Biochemist: The target is an HxlR family transcriptional regulator from Actinomycetes, possibly just one domain of it: MSVRAAQNREPLQTPTVRGRPCAIAAALEIVGDRWSLLIIREVNLGHHRFGEIARNTGAPRDRLAARLKELVAAGVLERTTYQEAPPRCGYYLSEAGRDLIPVLQVLRQWGNRWAVEQPPISMRHRDHELSVGHTCDACGEPVDYAEVSRVRVTDEC

The starting design is an 88-residue minibinder: KKVTPFLKIEGEIVTLELDEENHSVIASEDAEATYALDDDGDPDYIQIEFKGKSYYILEDEIAFIFGSGDEVYAEITEDGKFILYDNN

Structure prediction before any mutation:
């Protein structure tokens, strides 16, 4: 059932999740707080300095500092020195962090539809407004969620 | 908000008095410290002169200190890494 056993990937973090085994719940243990996805958005927009991220997210500085430390420890961000005199560091997306960018776009589309009266920002793809959809890589077809089923692949109960 | 970090530098303790509102720092008698601001007026770094060498606490590390409570124990290693201890 699981195709990942042959790959032996090391997860970023392996949180314990109560209730139904769920990768969404595990992801939320890493980025499910008030600030993490907004931080990732800012870093993706090119804002790498602590002060820029603080201003653009509105996060209190102590909350932001703690969250950035946790995201670096979880492997979502990397803290890198970009200047030596005086020394300065910035925050950058890891591969795992970059894989969250499509999630931000889906979340933005949901927010535009259900959470705001008018979209405050237009995201552009080339010469047009970005609109993301879902295609199953295995068959190449648009996803029909009525045809999605769930199979439990762990028996740790 | 004011905090007093105890910094281990080269095996010795350097004590700072930090003031978040005034962006100011006072170091213990055996060191000198400067609180630098960036062009936007936000914290940039704290420079500590100790035994003829410069050590730095960076913008995000300053925020870590103020988020850690009233007593802060930390280290700046010889190669310049800032390490915040749980407590002691």

Where do they meet?

Structural biologist: At a site rich in positive charge. Target helices contribute Phe50, Gly51, Arg55, Arg61, Ala65 and Lys69, strands supply Arg79, Arg88, Cys89 and Tyr91, and a loop adds Pro86 and Pro87. The binder presents its first helix, strands 5 and 6, and an acidic loop. All structures and outcomes here are predictions, with no measured affinities behind them.

Biochemist: Take the starting binder as the reference. Its Leu58, on strand 6, rests against target Pro87 and Cys89. What does p.Leu58Ile do?

Structural biologist: Predicted affinity is essentially unchanged. Isoleucine reaches the same residues, so this nonpolar patch seems to accept either shape.

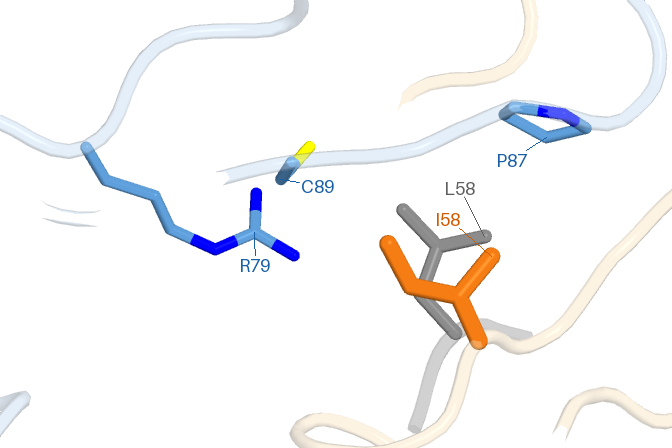
The p.Leu58Ile substitution near target Arg79, Pro87 and Cys89, with the old side chain gray, the new one orange and target residues blue. Here and below, any dashes link polar atoms that lie close in one sampled model; some don't hold up in repeat predictions, and the text doesn't count them.

Biochemist: And p.Glu59Met/p.Asp60Phe, in the binder's helix? Glu59 contacts target Phe50, the Gly51 backbone and Arg61. Asp60 lies against target Phe50 and Tyr91, hydrogen-bonds to that tyrosine and pairs with Arg79.

Structural biologist: The modelled interface deteriorates severely, leaving no reliable placement for the binder. Replacing carboxylates with hydrophobic groups beside arginines is a plausible cause, though either substitution could be responsible.

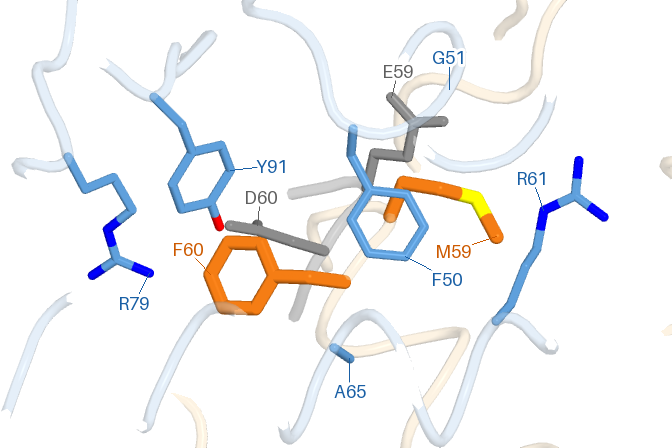
The p.Glu59Met/p.Asp60Phe mutant with target Phe50, Gly51, Arg61, Arg79 and Tyr91.

Biochemist: In p.Asp44Val/p.Phe64Tyr, binder Asp44 starts out salt-bridged to target Arg88, and Phe64 lies on target Ala65 and Lys69.

Structural biologist: Expected affinity holds steady. Val44 only grazes target Arg49 and Arg88, while Tyr64 keeps the old contacts and adds Ala66. Either the bridge matters little or the tyrosine offsets its loss.

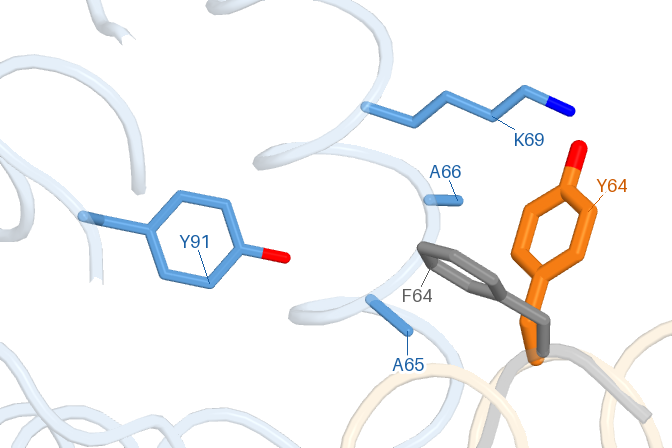
Binder p.Phe64Tyr beside target Ala65, Ala66, Lys69 and Tyr91.

Biochemist: What about p.Asp42Tyr? That binder loop aspartate pairs with target Arg55 and Arg61, and also leans on the latter.

Structural biologist: The prediction hardly moves. Tyr42 lies against Arg55, but the aspartate's bridges disappear, as does the one from binder Asp40 to Arg55. Aromatic packing on arginine may compensate.

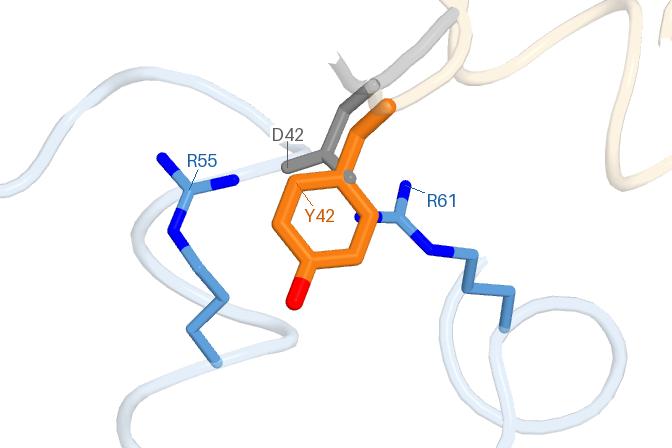
Binder p.Asp42Tyr with target Arg55 and Arg61.

Biochemist: How does p.Phe64Lys fare, where the binder's ring covers target Ala65 and Lys69?

Structural biologist: It is expected to reduce affinity. Lys64 retains only Ala65. A ring can probably cover the hydrocarbon stem of target Lys69, whereas another lysine offers less surface and a like charge.

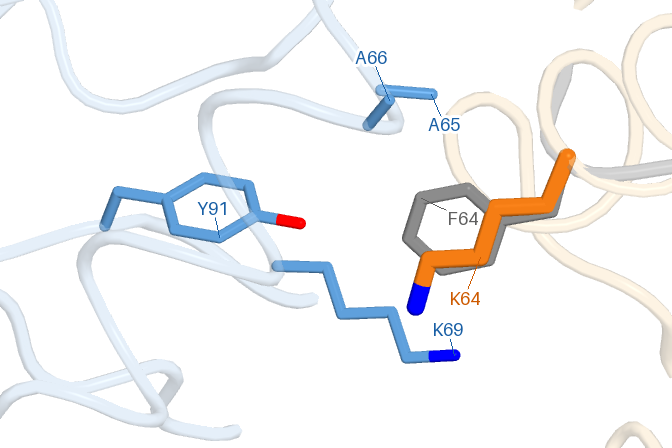
Binder p.Phe64Lys near target Ala65, Ala66, Lys69 and Tyr91.

Biochemist: Consider p.Glu59Asp/p.Gly80Leu. Binder Glu59 engages target Phe50, Gly51 and Arg61, while Gly80, on strand 8, has no lasting target contact.

Structural biologist: The modelled interface improves, and this mutant becomes the reference. Asp59 keeps Phe50 but loses the hydrogen bond and salt bridge, and Leu80 stays clear of the target. The contacts don't explain the gain, and neither substitution can be credited alone.

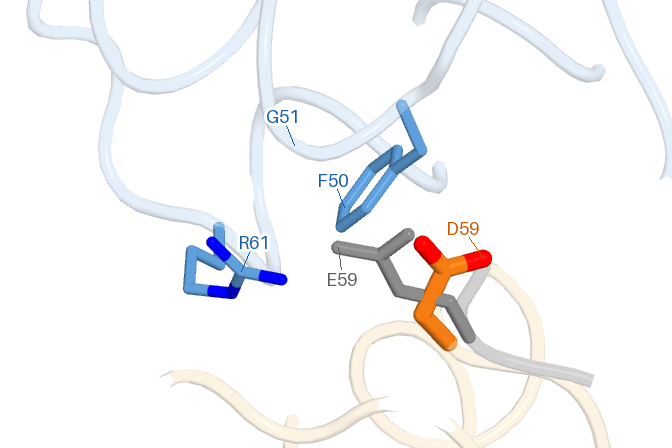
Binder p.Glu59Asp with target Phe50, Gly51 and Arg61.

Biochemist: Then p.Tyr56Phe/p.Gly67Pro? Binder Tyr56 now spans target Pro86 and Pro87, and Gly67, in the helix, brushes target Asp62.

Structural biologist: Predicted affinity falls. Phe56 holds only Pro87, and Pro67 makes no persistent contact. Binder Asp38 gains a bridge to target Arg49, while binder Asp42 stops leaning on target Arg61. Reduced coverage of the target prolines could be the cause, or proline may strain the binder's helix.

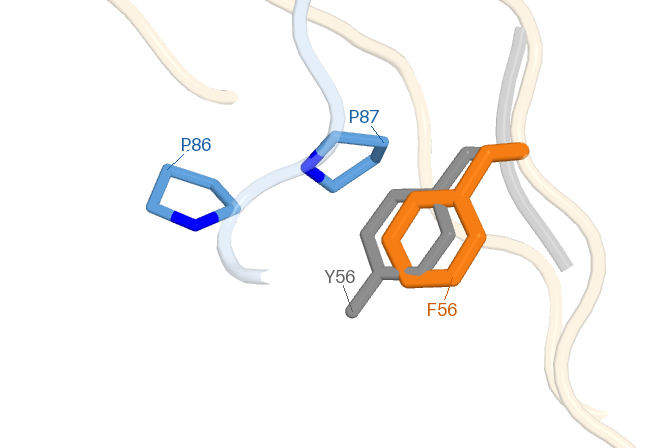
Binder p.Tyr56Phe beside target Pro86 and Pro87.

Biochemist: In p.Tyr45Thr/p.Asp60Gly, the original binder tyrosine rests on target Pro86, and the aspartate engages target Phe50, Arg79 and Tyr91.

Structural biologist: A large reduction in affinity is expected, and no dependable complex emerges. Glycine cannot supply the aspartate's interactions and may loosen the helix, although losing the tyrosine ring could also contribute.

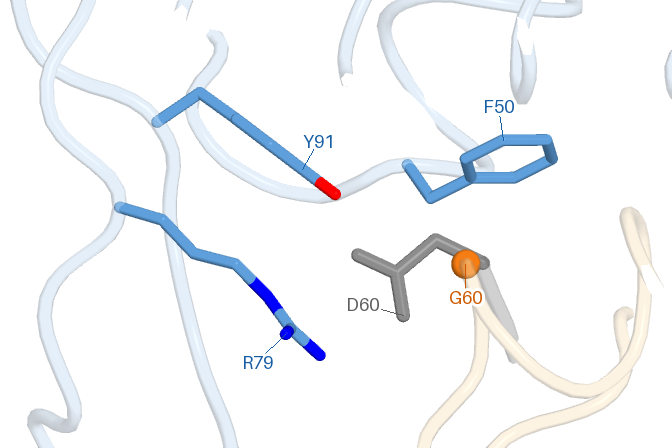
Binder p.Asp60Gly with target Phe50, Arg79 and Tyr91.

Biochemist: What does p.Leu58Ile do in the current reference, where the leucine still touches target Pro87 and Cys89?

Structural biologist: The modelled interface is about as good as before. Isoleucine keeps those partners, presumably because its size and hydrophobicity match leucine's.

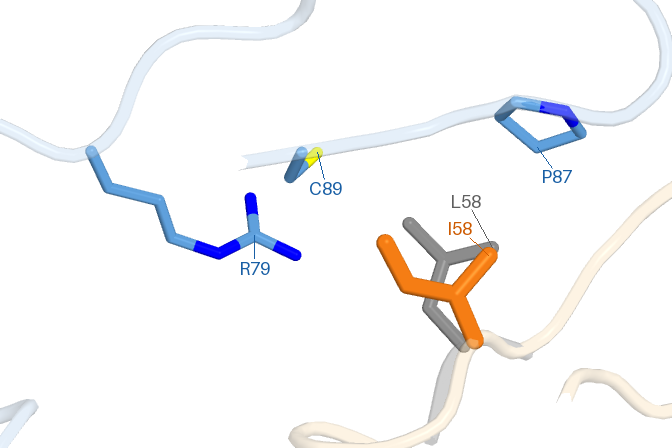
Binder p.Leu58Ile near target Arg79, Pro87 and Cys89.

Biochemist: And p.Asp44Glu/p.Asn87Glu? Binder Asp44 pairs with target Arg88, and the binder's loop residue Asn87 has no regular partner on the target.

Structural biologist: No appreciable change in affinity is predicted. Glu44 preserves the bridge and Glu87 remains unengaged. Given the valine mutant too, position 44 looks permissive.

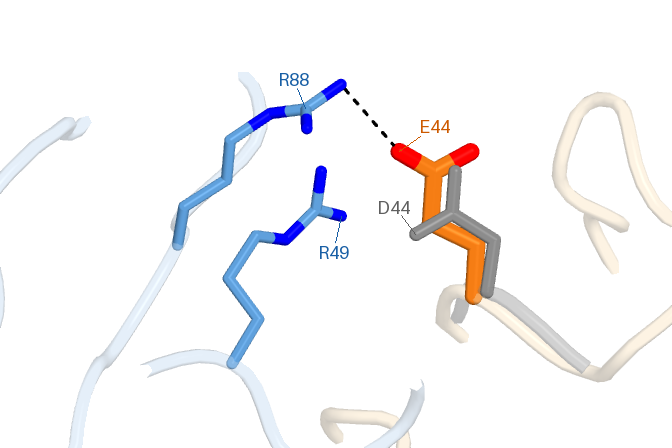
Binder p.Asp44Glu with target Arg49 and Arg88.

Biochemist: Take p.Pro43Tyr/p.Asp60Ile. Binder Pro43 is a loop residue without stable target contact, and Asp60 sits among target Phe50, Arg79 and Tyr91.

Structural biologist: The modelled interface deteriorates sharply, and the binder's position becomes uncertain. Isoleucine can neither pair with Arg79 nor hydrogen-bond to Tyr91. Large, branched and minimal replacements for Asp60 all share this result, suggesting it is an anchor, though each comes with another substitution.

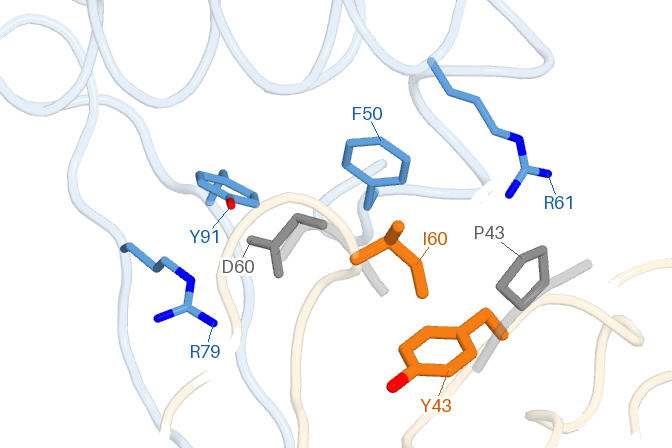
The p.Pro43Tyr/p.Asp60Ile mutant with target Phe50, Arg61, Arg79 and Tyr91.

Biochemist: What of p.Pro5Leu/p.Leu58Ile? Binder Pro5, on strand 1, makes no sustained target contact, and Leu58 meets target Pro87 and Cys89.

Structural biologist: This is expected to enhance affinity, so it becomes the reference. Ile58 keeps the same partners, Leu5 stays off the interface, and binder Asp40 now also nestles against target Arg55. Since p.Leu58Ile alone is neutral, Leu5 or the combination seems responsible. Leucine may suit a strand better than proline does.

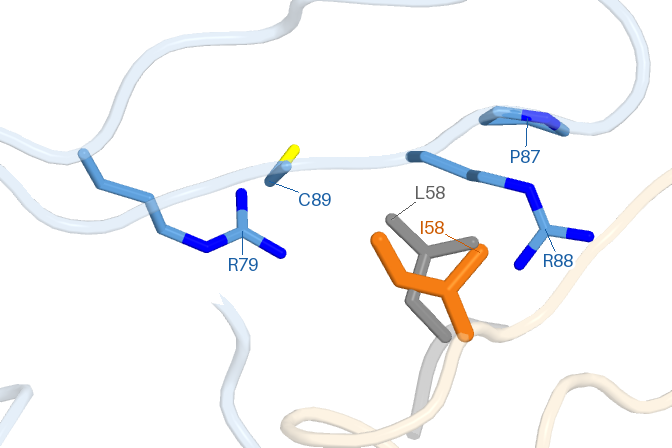
Binder p.Leu58Ile among target Arg79, Pro87, Arg88 and Cys89.

Biochemist: Now p.Ile58Leu/p.Asp59Glu, with binder Ile58 on target Pro87 and Cys89, and Asp59 on target Phe50.

Structural biologist: Expected affinity drops. Leu58 keeps its partners and Glu59 regains the target's Gly51 backbone and Arg61, while binder Asp40 loses its close packing with target Arg55. Extra polar contacts need not help. As the swap at 58 is neutral alone, I suspect the longer acid, without proof.

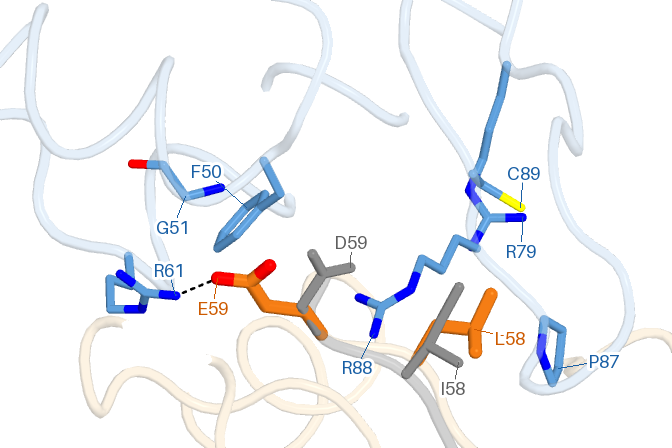
The p.Ile58Leu/p.Asp59Glu mutant with target Phe50, Gly51, Arg61, Pro87 and Cys89.

Biochemist: And p.Asp59Glu/p.Glu61Ser? Binder Asp59 touches target Phe50, and binder Glu61 forms a salt bridge with target Arg79.

Structural biologist: Predicted affinity falls steeply. Glu59 lies against Phe50 and hydrogen-bonds to its backbone, but Ser61 scarcely reaches Arg79. Losing that charge pair probably adds to any cost of Glu59, although the effects aren't separated.

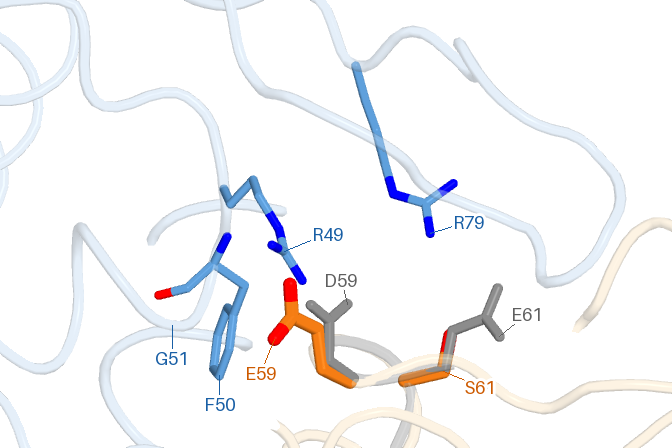
The p.Asp59Glu/p.Glu61Ser mutant with target Arg49, Phe50, Gly51 and Arg79.

Biochemist: What happens with p.Tyr56Ile, where the binder's ring lies across target Pro86 and Pro87?

Structural biologist: The modelled interface deteriorates greatly. Ile56 touches only Pro87. Binder Tyr45, Asp59 and Ala63 lose their contacts with target Pro86, Phe50 and Arg61, respectively, though Asp59 finds target Arg49. Tyrosine may seat the whole binder by covering both prolines, which phenylalanine also fails to do.

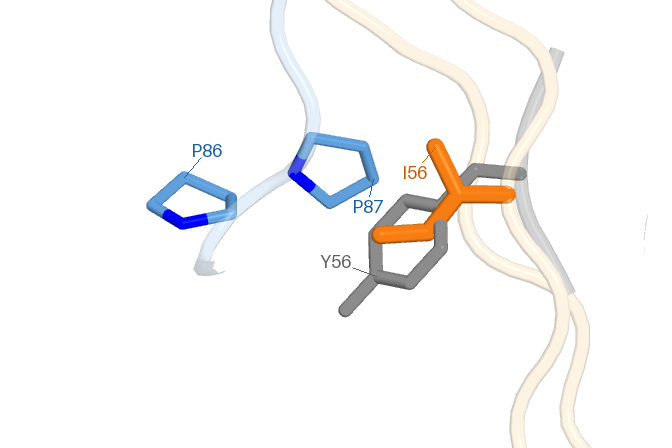
Binder p.Tyr56Ile beside target Pro86 and Pro87.

Biochemist: How about p.Gly67Tyr? That glycine in the binder's helix only skims target Asp62.

Structural biologist: An enhancement of affinity is expected, making this the reference. Tyr67 settles against target Asp62 and Ala66. Its ring probably covers surface that glycine leaves bare, without proline's backbone constraint.

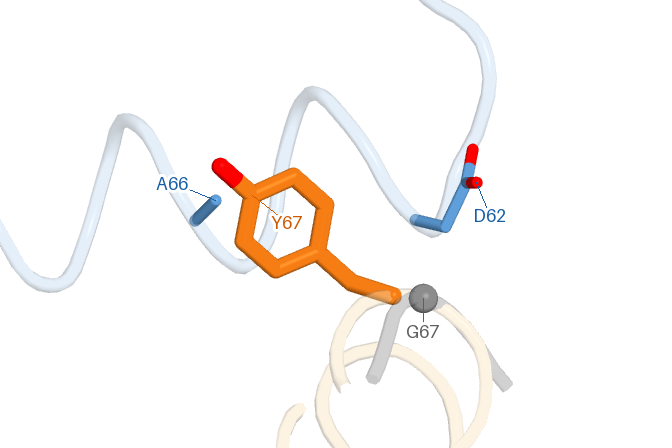
Binder p.Gly67Tyr with target Asp62 and Ala66.

Biochemist: Which design comes out best overall?

Structural biologist: That one, carrying p.Pro5Leu/p.Leu58Ile/p.Glu59Asp/p.Gly67Tyr/p.Gly80Leu. Its interface is confidently modelled, and its predicted affinity is far better than the start's. Its sequence is: KKVTLFLKIEGEIVTLELDEENHSVIASEDAEATYALDDDGDPDYIQIEFKGKSYYIIDDEIAFIFYSGDEVYAEITEDLKFILYDNN

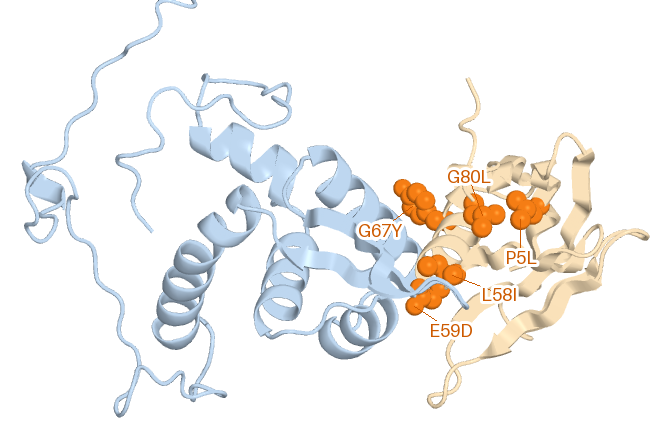
The whole final complex, with the target pale blue, the binder pale orange and side chains that differ from the start as orange spheres.

Biochemist: So what does this target want from a binder?

Structural biologist: The predictions favor an acidic helix supported by aromatic rings. Binder Asp60 and Glu61 face target Arg79, with Asp60 also engaging Phe50 and Tyr91, and aspartate appears preferable to glutamate at 59. Binder Tyr56 covers the target's proline pair, assisted by Tyr45, while position 58 accepts leucine or isoleucine. Aromatics at binder 64 and 67 suit the target helix bearing Asp62, Ala65, Ala66 and Lys69. The binder's acids at 42 and 44 look more replaceable, and its leucines at 5 and 80 accompany gains without steady target contact.

The models argue against lysine at binder 64 and isoleucine at 56. With less certainty, because these come in paired substitutions, they also disfavor proline at 67 and removing the charge from 60 or 61.